# Fitting a helical minibinder to the flagellar protein FliT

The helices of FliT from an unclassified Rheinheimera present a long strip of aliphatic and aromatic side chains, interspersed with amides and charges. A partner must cover the nonpolar surface without crowding it or stripping polar groups of water and leaving them unpaired. Here the partner is a 94-residue minibinder.

Target sequence: MLADQQQLQQQICQFEALLAAEQYDEACKACVEIQQHLMLFQRQGNTADVADDIRALKSFFDVKIEELKKKLHQIQITVASLDQFRSNKVSEAYQKNIF

Starting binder: SINSLFIEVIKALVAEVGFVIVLIKAKKVGQDPEIKKDVEEANELKDEIDELLDELKKSDDEDESRDLRRRINRKFDRLFDVMDRINEKVDARQ

Predicted starting complex, target first:
Amino acid sequence: MLADQQQLQQQICQFEALLAAEQYDEACKACVEIQQHLMLFQRQGNTADVADDIRALKSFFDVKIEELKKKLHQIQITVASLDQFRSNKVSEAYQKNIF
Amino acid sequence: SINSLFIEVIKALVAEVGFVIVLIKAKKVGQDPEIKKDVEEANELKDEIDELLDELKKSDDEDESRDLRRRINRKFDRLFDVMDRINEKVDARQ
Repeated sequence: MLADQQQLQQQICQFEALLAAEQYDEACKACVEIQQHLMLFQRQGNTADVADDIRALKSFFDVKIEELKKKLHQIQITVASLDQFRSNKVSEAYQKNIF
Repeated sequence: SINSLFIEVIKALVAEVGFVIVLIKAKKVGQDPEIKKDVEEANELKDEIDELLDELKKSDDEDESRDLRRRINRKFDRLFDVMDRINEKVDARQ
């Protein structure tokens, strides 16, 4: 029980460190492991003892999802700008070939 | 009962965080029709999970709630499988 809670907290700390280091391959694996750990908590049926920890976990992931969505939005803007730039270079080459 | 709903909500948040991370990685390899198709499948699974979570929030019947949780967990498994396929395709293109 307590050791399981400490292991989950260690997984969360590791996940946060991986995100801060932008090590997304390892962060994806950490998400799978956290999901599996939550499934074990649910199957054991002893969730009443950890209600405050569960609320803290929700708050943590709510924050992280918004942070990551902001990063994704910025990447999408950058990719769109690069695609527009590449399209303009093709159009410029085509116009030059008309001459 | 209420703690069980919160666990399903947290699992959905973890899955969405993982999916956003996969999207970040996928954008770095540019446009790929097979990856785009997998991303669309993952988005559909996410939408279905959200709908089932809304039904679970409204359910007062324990048999219905148990069935909804089972259906949600099957869709989580499929969602993570799709995310693994995206990751494999992204890795192959790097």

All structures and outcomes come from computational prediction, and real binding may differ. Every mutation is in the binder, and each mutant is compared with the current lead, initially the starting design.

## 1. I24E

Binder I24, on helix 1, lies against target Y24, K71, L72 and I75. Glutamate here is predicted to destabilize the complex severely, and no reliable binding mode emerges. A carboxylate probably pays too much to shed its water in this largely nonpolar patch.

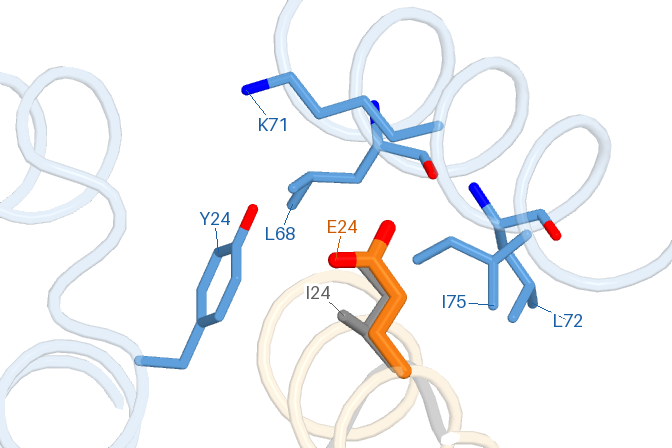
I24E overlaid on the lead's pose near target Y24, K71, L72 and I75, with the old side chain gray, the new one orange and target residues blue. Dashes in these pictures mark polar contacts in a single prediction; only those that persist from model to model count as bonds in the text.

## 2. N3L

N3, at the start of helix 1, touches target T47. The calculation is indifferent to leucine, which keeps that contact. This end of the interface seems to offer little reward for added hydrophobicity.

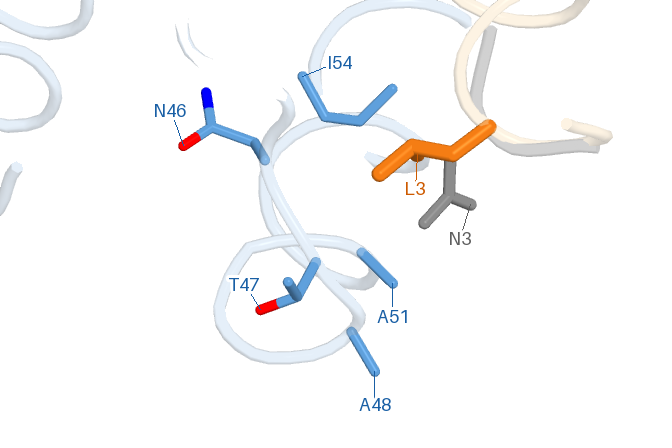
N3L near target T47, A48, A51 and I54.

## 3. N3L and L23G

N3L now accompanies glycine in place of L23, which rests on target L72. The mutant is predicted to bind far worse, with no dependable placement. Since N3L alone is neutral, L23G is the likely cause: glycine removes a packing side chain and tends to weaken helices.

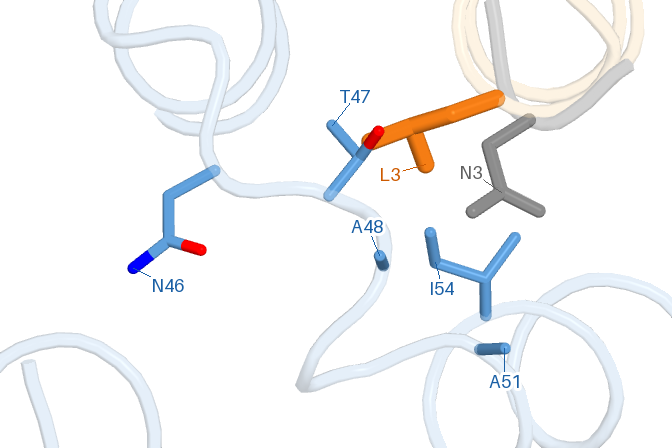
N3L overlaid on the lead's pose near target T47, A48, A51 and I54.

## 4. I10F, K28F, N87F and D91H

I10 packs against target I54 and K58. K28 and N87 graze target Y24 and C28, respectively, while D91 sits near the like-charged target D25. The combination is strongly disfavored by the calculation, and its position on the target becomes uncertain. The added rings may crowd the interface, but no single mutation can be blamed.

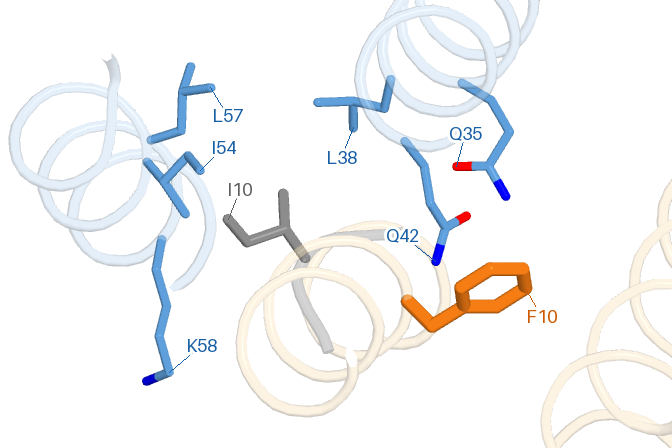
I10F overlaid on the lead's pose near target L38, I54, L57 and K58.

## 5. L13E and F80V

L13 covers target F61 and I65, and F80, on helix 3, meets target V32 and Q35. The pair is predicted to destabilize the complex. E13 forms a salt bridge with target K58 but loses F61 and approaches the negative D62, while V80 makes no lasting contact. Either loss of packing could outweigh the new ion pair.

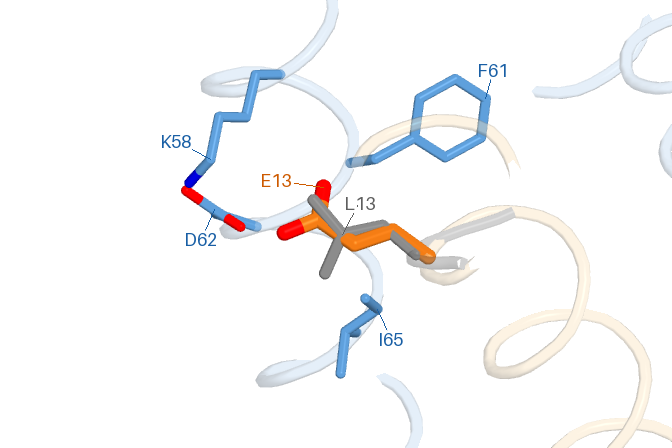
L13E among target K58, F61, D62 and I65.

## 6. K11I and K27E

K11 lies along target Q35, L38 and M39 and hydrogen bonds to Q42; K27 touches target I75. This mutant is predicted to bind better and becomes the current lead. I11 gives up the hydrogen bond and packs against target L38, M39 and Q42, while E27 meets I75 and Q76. Isoleucine plausibly suits its greasy neighbors better than lysine does, although the two mutations are not separated.

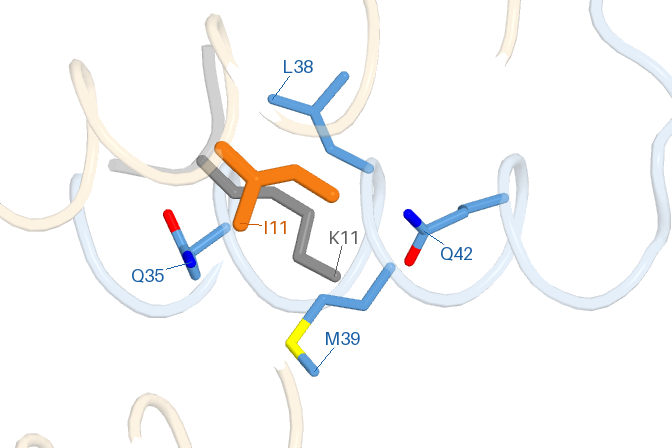
K11I among target Q35, L38, M39 and Q42.

## 7. I10V

Valine trims one carbon from I10, which sits against target I54 and K58. The calculation strongly favors this change, and it is carried forward. V10 keeps both partners, while binder I2, V14 and F80 gain contacts with target T47, I34 and M39, respectively. The smaller side chain may let the whole binder settle more closely.

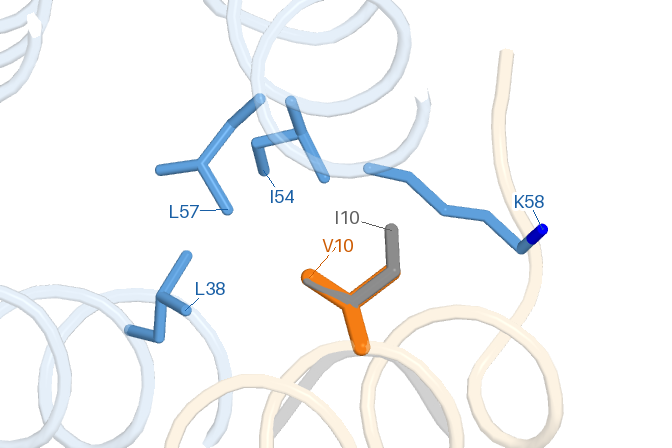
I10V near target L38, I54, L57 and K58.

## 8. F80W

In the current lead, F80 touches target Q35 and M39. Tryptophan is predicted to stabilize the complex and joins the lead. The indole packs against target C31, V32 and Q35 and hydrogen bonds to Q35. A broad ring with a polar NH appears well matched to this mixed surface.

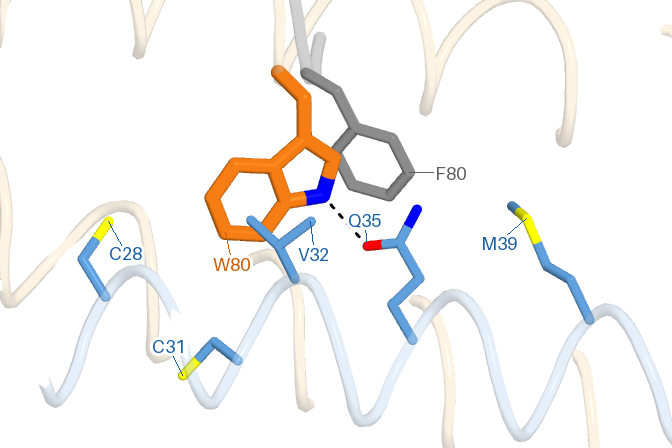
F80W near target C28, C31, V32, Q35 and M39.

## 9. K25R

Binder K25 leans on target Y24 and forms a salt bridge with D25. Predicted binding is essentially unchanged with arginine, so the lead keeps lysine. R25 touches both residues without the salt bridge, suggesting that this ion pair contributes little.

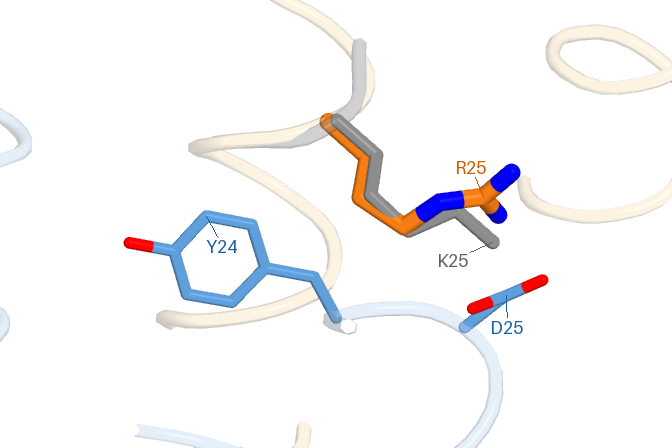
K25R beside target Y24 and D25.

## 10. D91Q

D91, late in helix 3, places a negative charge near target D25. The calculation neither favors nor disfavors glutamine. Q91 only brushes D25; water may already screen the repulsion it removes.

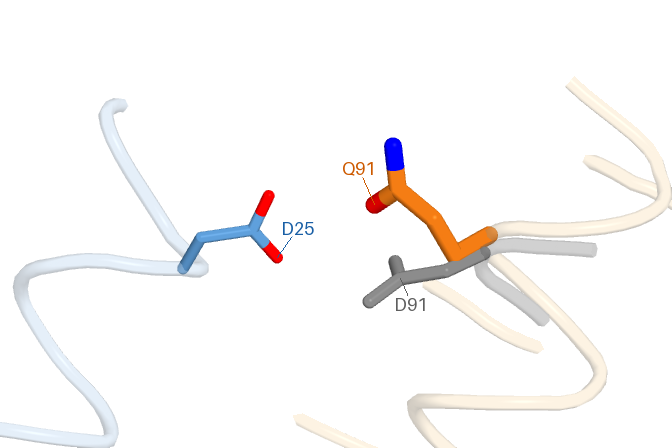
D91Q beside target D25.

## 11. V20E and D50R

V20 contacts target L68, K69 and L72, whereas D50, on helix 2, has no persistent target partner. The mutant is predicted to bind about as well as the lead. E20 retains target L68 and K69, and R50 stays clear of the target. Binder E16 loses its salt bridge to target K69 at no evident net cost.

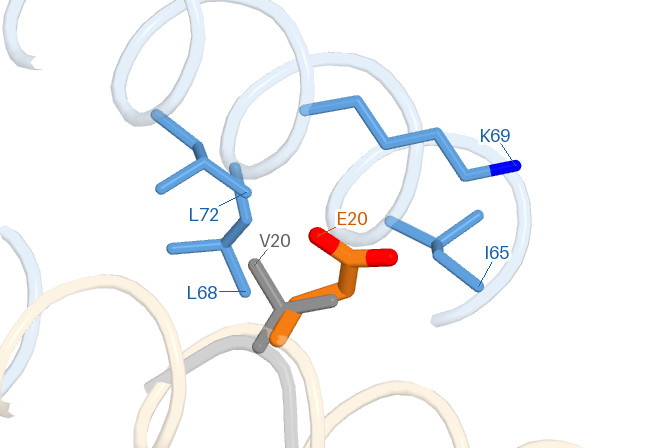
V20E among target I65, L68, K69 and L72.

## 12. V20E

Here V20, the neighbor of target L68, K69 and L72, is mutated alone. Predicted stability holds level. E20 packs against target I65, L68 and K69. Unlike position 24, this site may let glutamate bury its methylenes while keeping its charge in water.

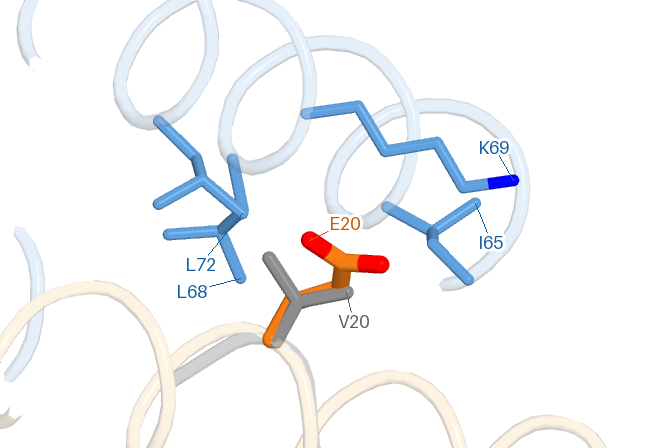
V20E near target I65, L68, K69 and L72.

## 13. F6N, E8Q, K25R and F76I

F6 lies on target I54, R55 and K58, and E8 hydrogen bonds to target Q42. K25 meets target Y24 and D25, and F76 touches target M39. Together the mutations are favored by the calculation, and all enter the lead.

N6 barely reaches target I54, which binder I7 now contacts. Q8 keeps the hydrogen bond, R25 keeps its neighbors without the salt bridge, and I76 still meets M39. Removing aromatic bulk may ease the fit, but only K25R has been tested alone, with neutral effect.

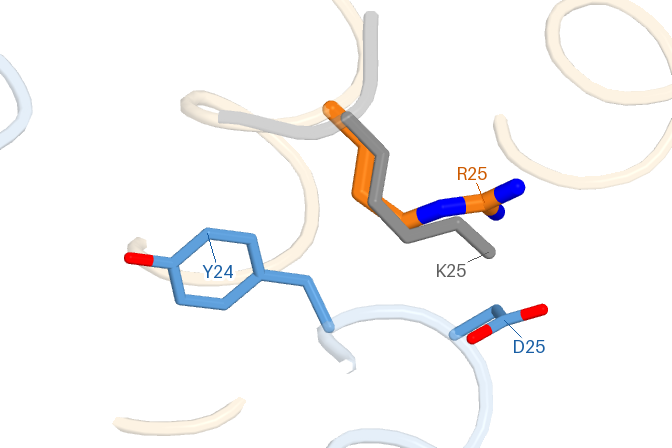
K25R beside target Y24 and D25.

## 14. L13M

L13 now spans target K58, F61, D62 and I65. Methionine makes no appreciable difference to predicted binding and is not adopted. It touches the same residues, as might be expected of a flexible nonpolar chain of similar size.

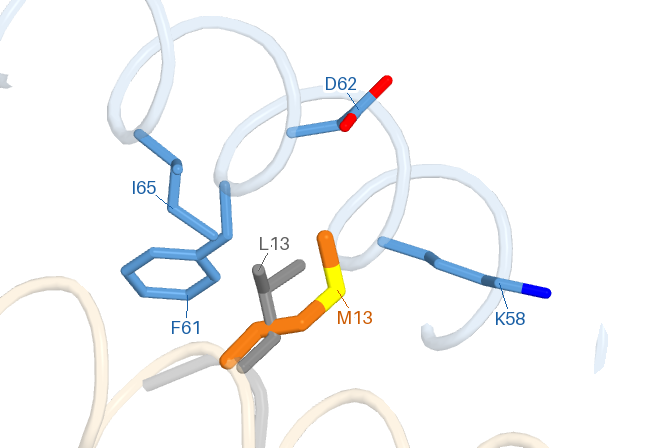
L13M among target K58, F61, D62 and I65.

## 15. I11H and I24V

I11 packs against target L38, M39 and Q42, with a backbone hydrogen bond to Q35. I24 nestles among target Y24, L68, K71, L72 and I75. This mutant is predicted to bind worse. H11 adds hydrogen bonds to target Q35 and Q42, while V24 no longer reaches L68 or K71. The cost could come from burying imidazole, underfilling the patch at position 24, or both.

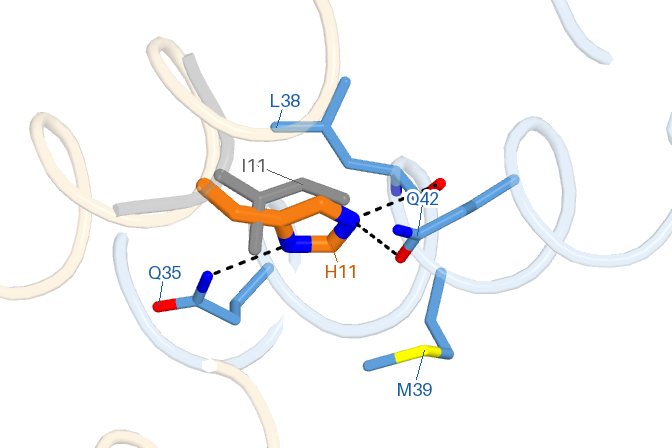
I11H among target Q35, L38, M39 and Q42.

## 16. I7L and R25H

I7 contacts target F41, Q42, T47 and I54, and R25 rests on target Y24 and D25. The calculation finds little to choose between mutant and lead. L7 retains only F41 and Q42, and H25 skims its neighbors. New contacts from binder N3 to target T47 and A51 may compensate.

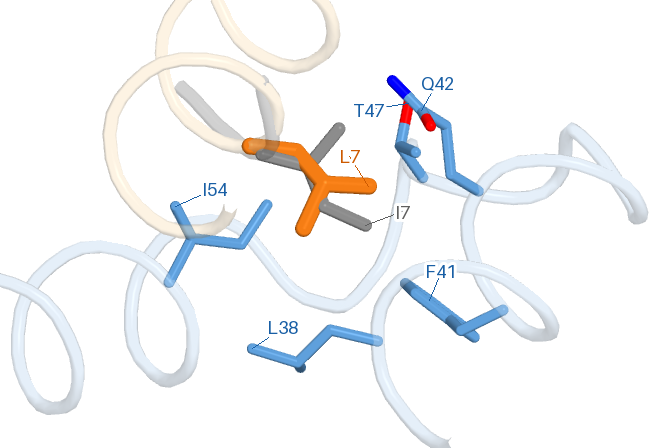
I7L near target L38, F41, Q42, T47 and I54.

## 17. E27R

E27 lies against target L72 and Q76. Reversing its charge leaves predicted stability about the same. R27 touches target I75 and Q76; with these uncharged neighbors, the sign of the charge seems unimportant.

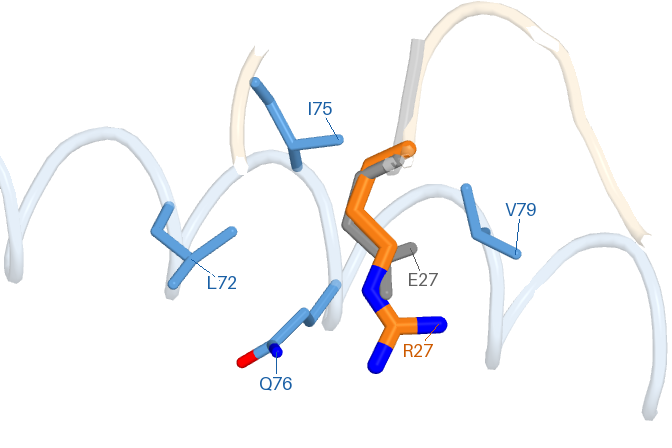
E27R near target L72, I75, Q76 and V79.

## 18. V9E, E16L, R25K and D77Q

V9 touches target K58, and E16 contacts target I65 and pairs with K69. R25 meets target Y24 and D25, while D77 grazes target M39. The set is predicted to bind much like the lead, which stands. E9 still touches K58, L16 loses the salt bridge, K25 regains one with D25, and Q77 makes no stable contact. The effects may be small or may cancel.

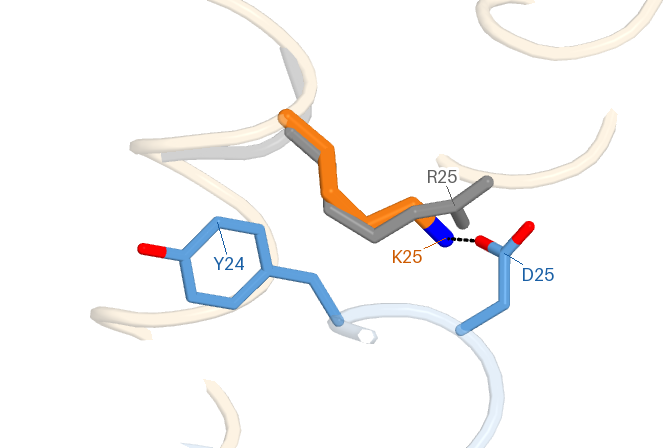
R25K beside target Y24 and D25.

## What FliT asks of a binder

The best design is mutant 13, which carries F6N, E8Q, I10V, K11I, K25R, K27E, F76I and F80W. It has a confidently modelled interface and is predicted to bind far better than the starting design.

Final binder: SINSLNIQVVIALVAEVGFVIVLIRAEKVGQDPEIKKDVEEANELKDEIDELLDELKKSDDEDESRDLRRRINRKIDRLWDVMDRINEKVDARQ

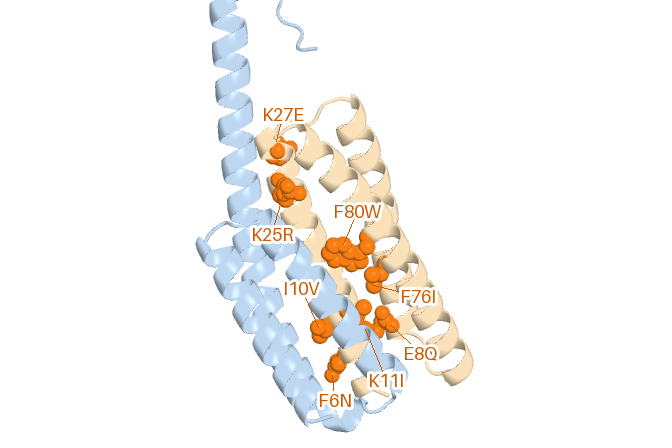
The final complex, with the target pale blue, the binder pale orange and side chains that differ from the start as orange spheres.

The predictions favor a well-fitted aliphatic ridge on binder helix 1. Position 10 prefers valine to isoleucine against target I54 and K58, and position 24 does best with isoleucine among target Y24, L68, L72 and I75. Isoleucine at 11, leucine or methionine at 13, and leucine at 23 also appear suitable, though they are partly or wholly judged in combinations. V14, V17 and I21, never varied, cover the middle of the site, including target F15 and F61. On helix 3, tryptophan is favored at 80, over target C31 and V32.

Binder positions 3, 20, 25, 27 and 91 tolerate the alternatives tried, and added salt bridges bring no evident gain. The predictions argue against a carboxylate at 24 and, less directly, against glycine at 23, extra bulk at 10 and trading nonpolar packing for polar contacts.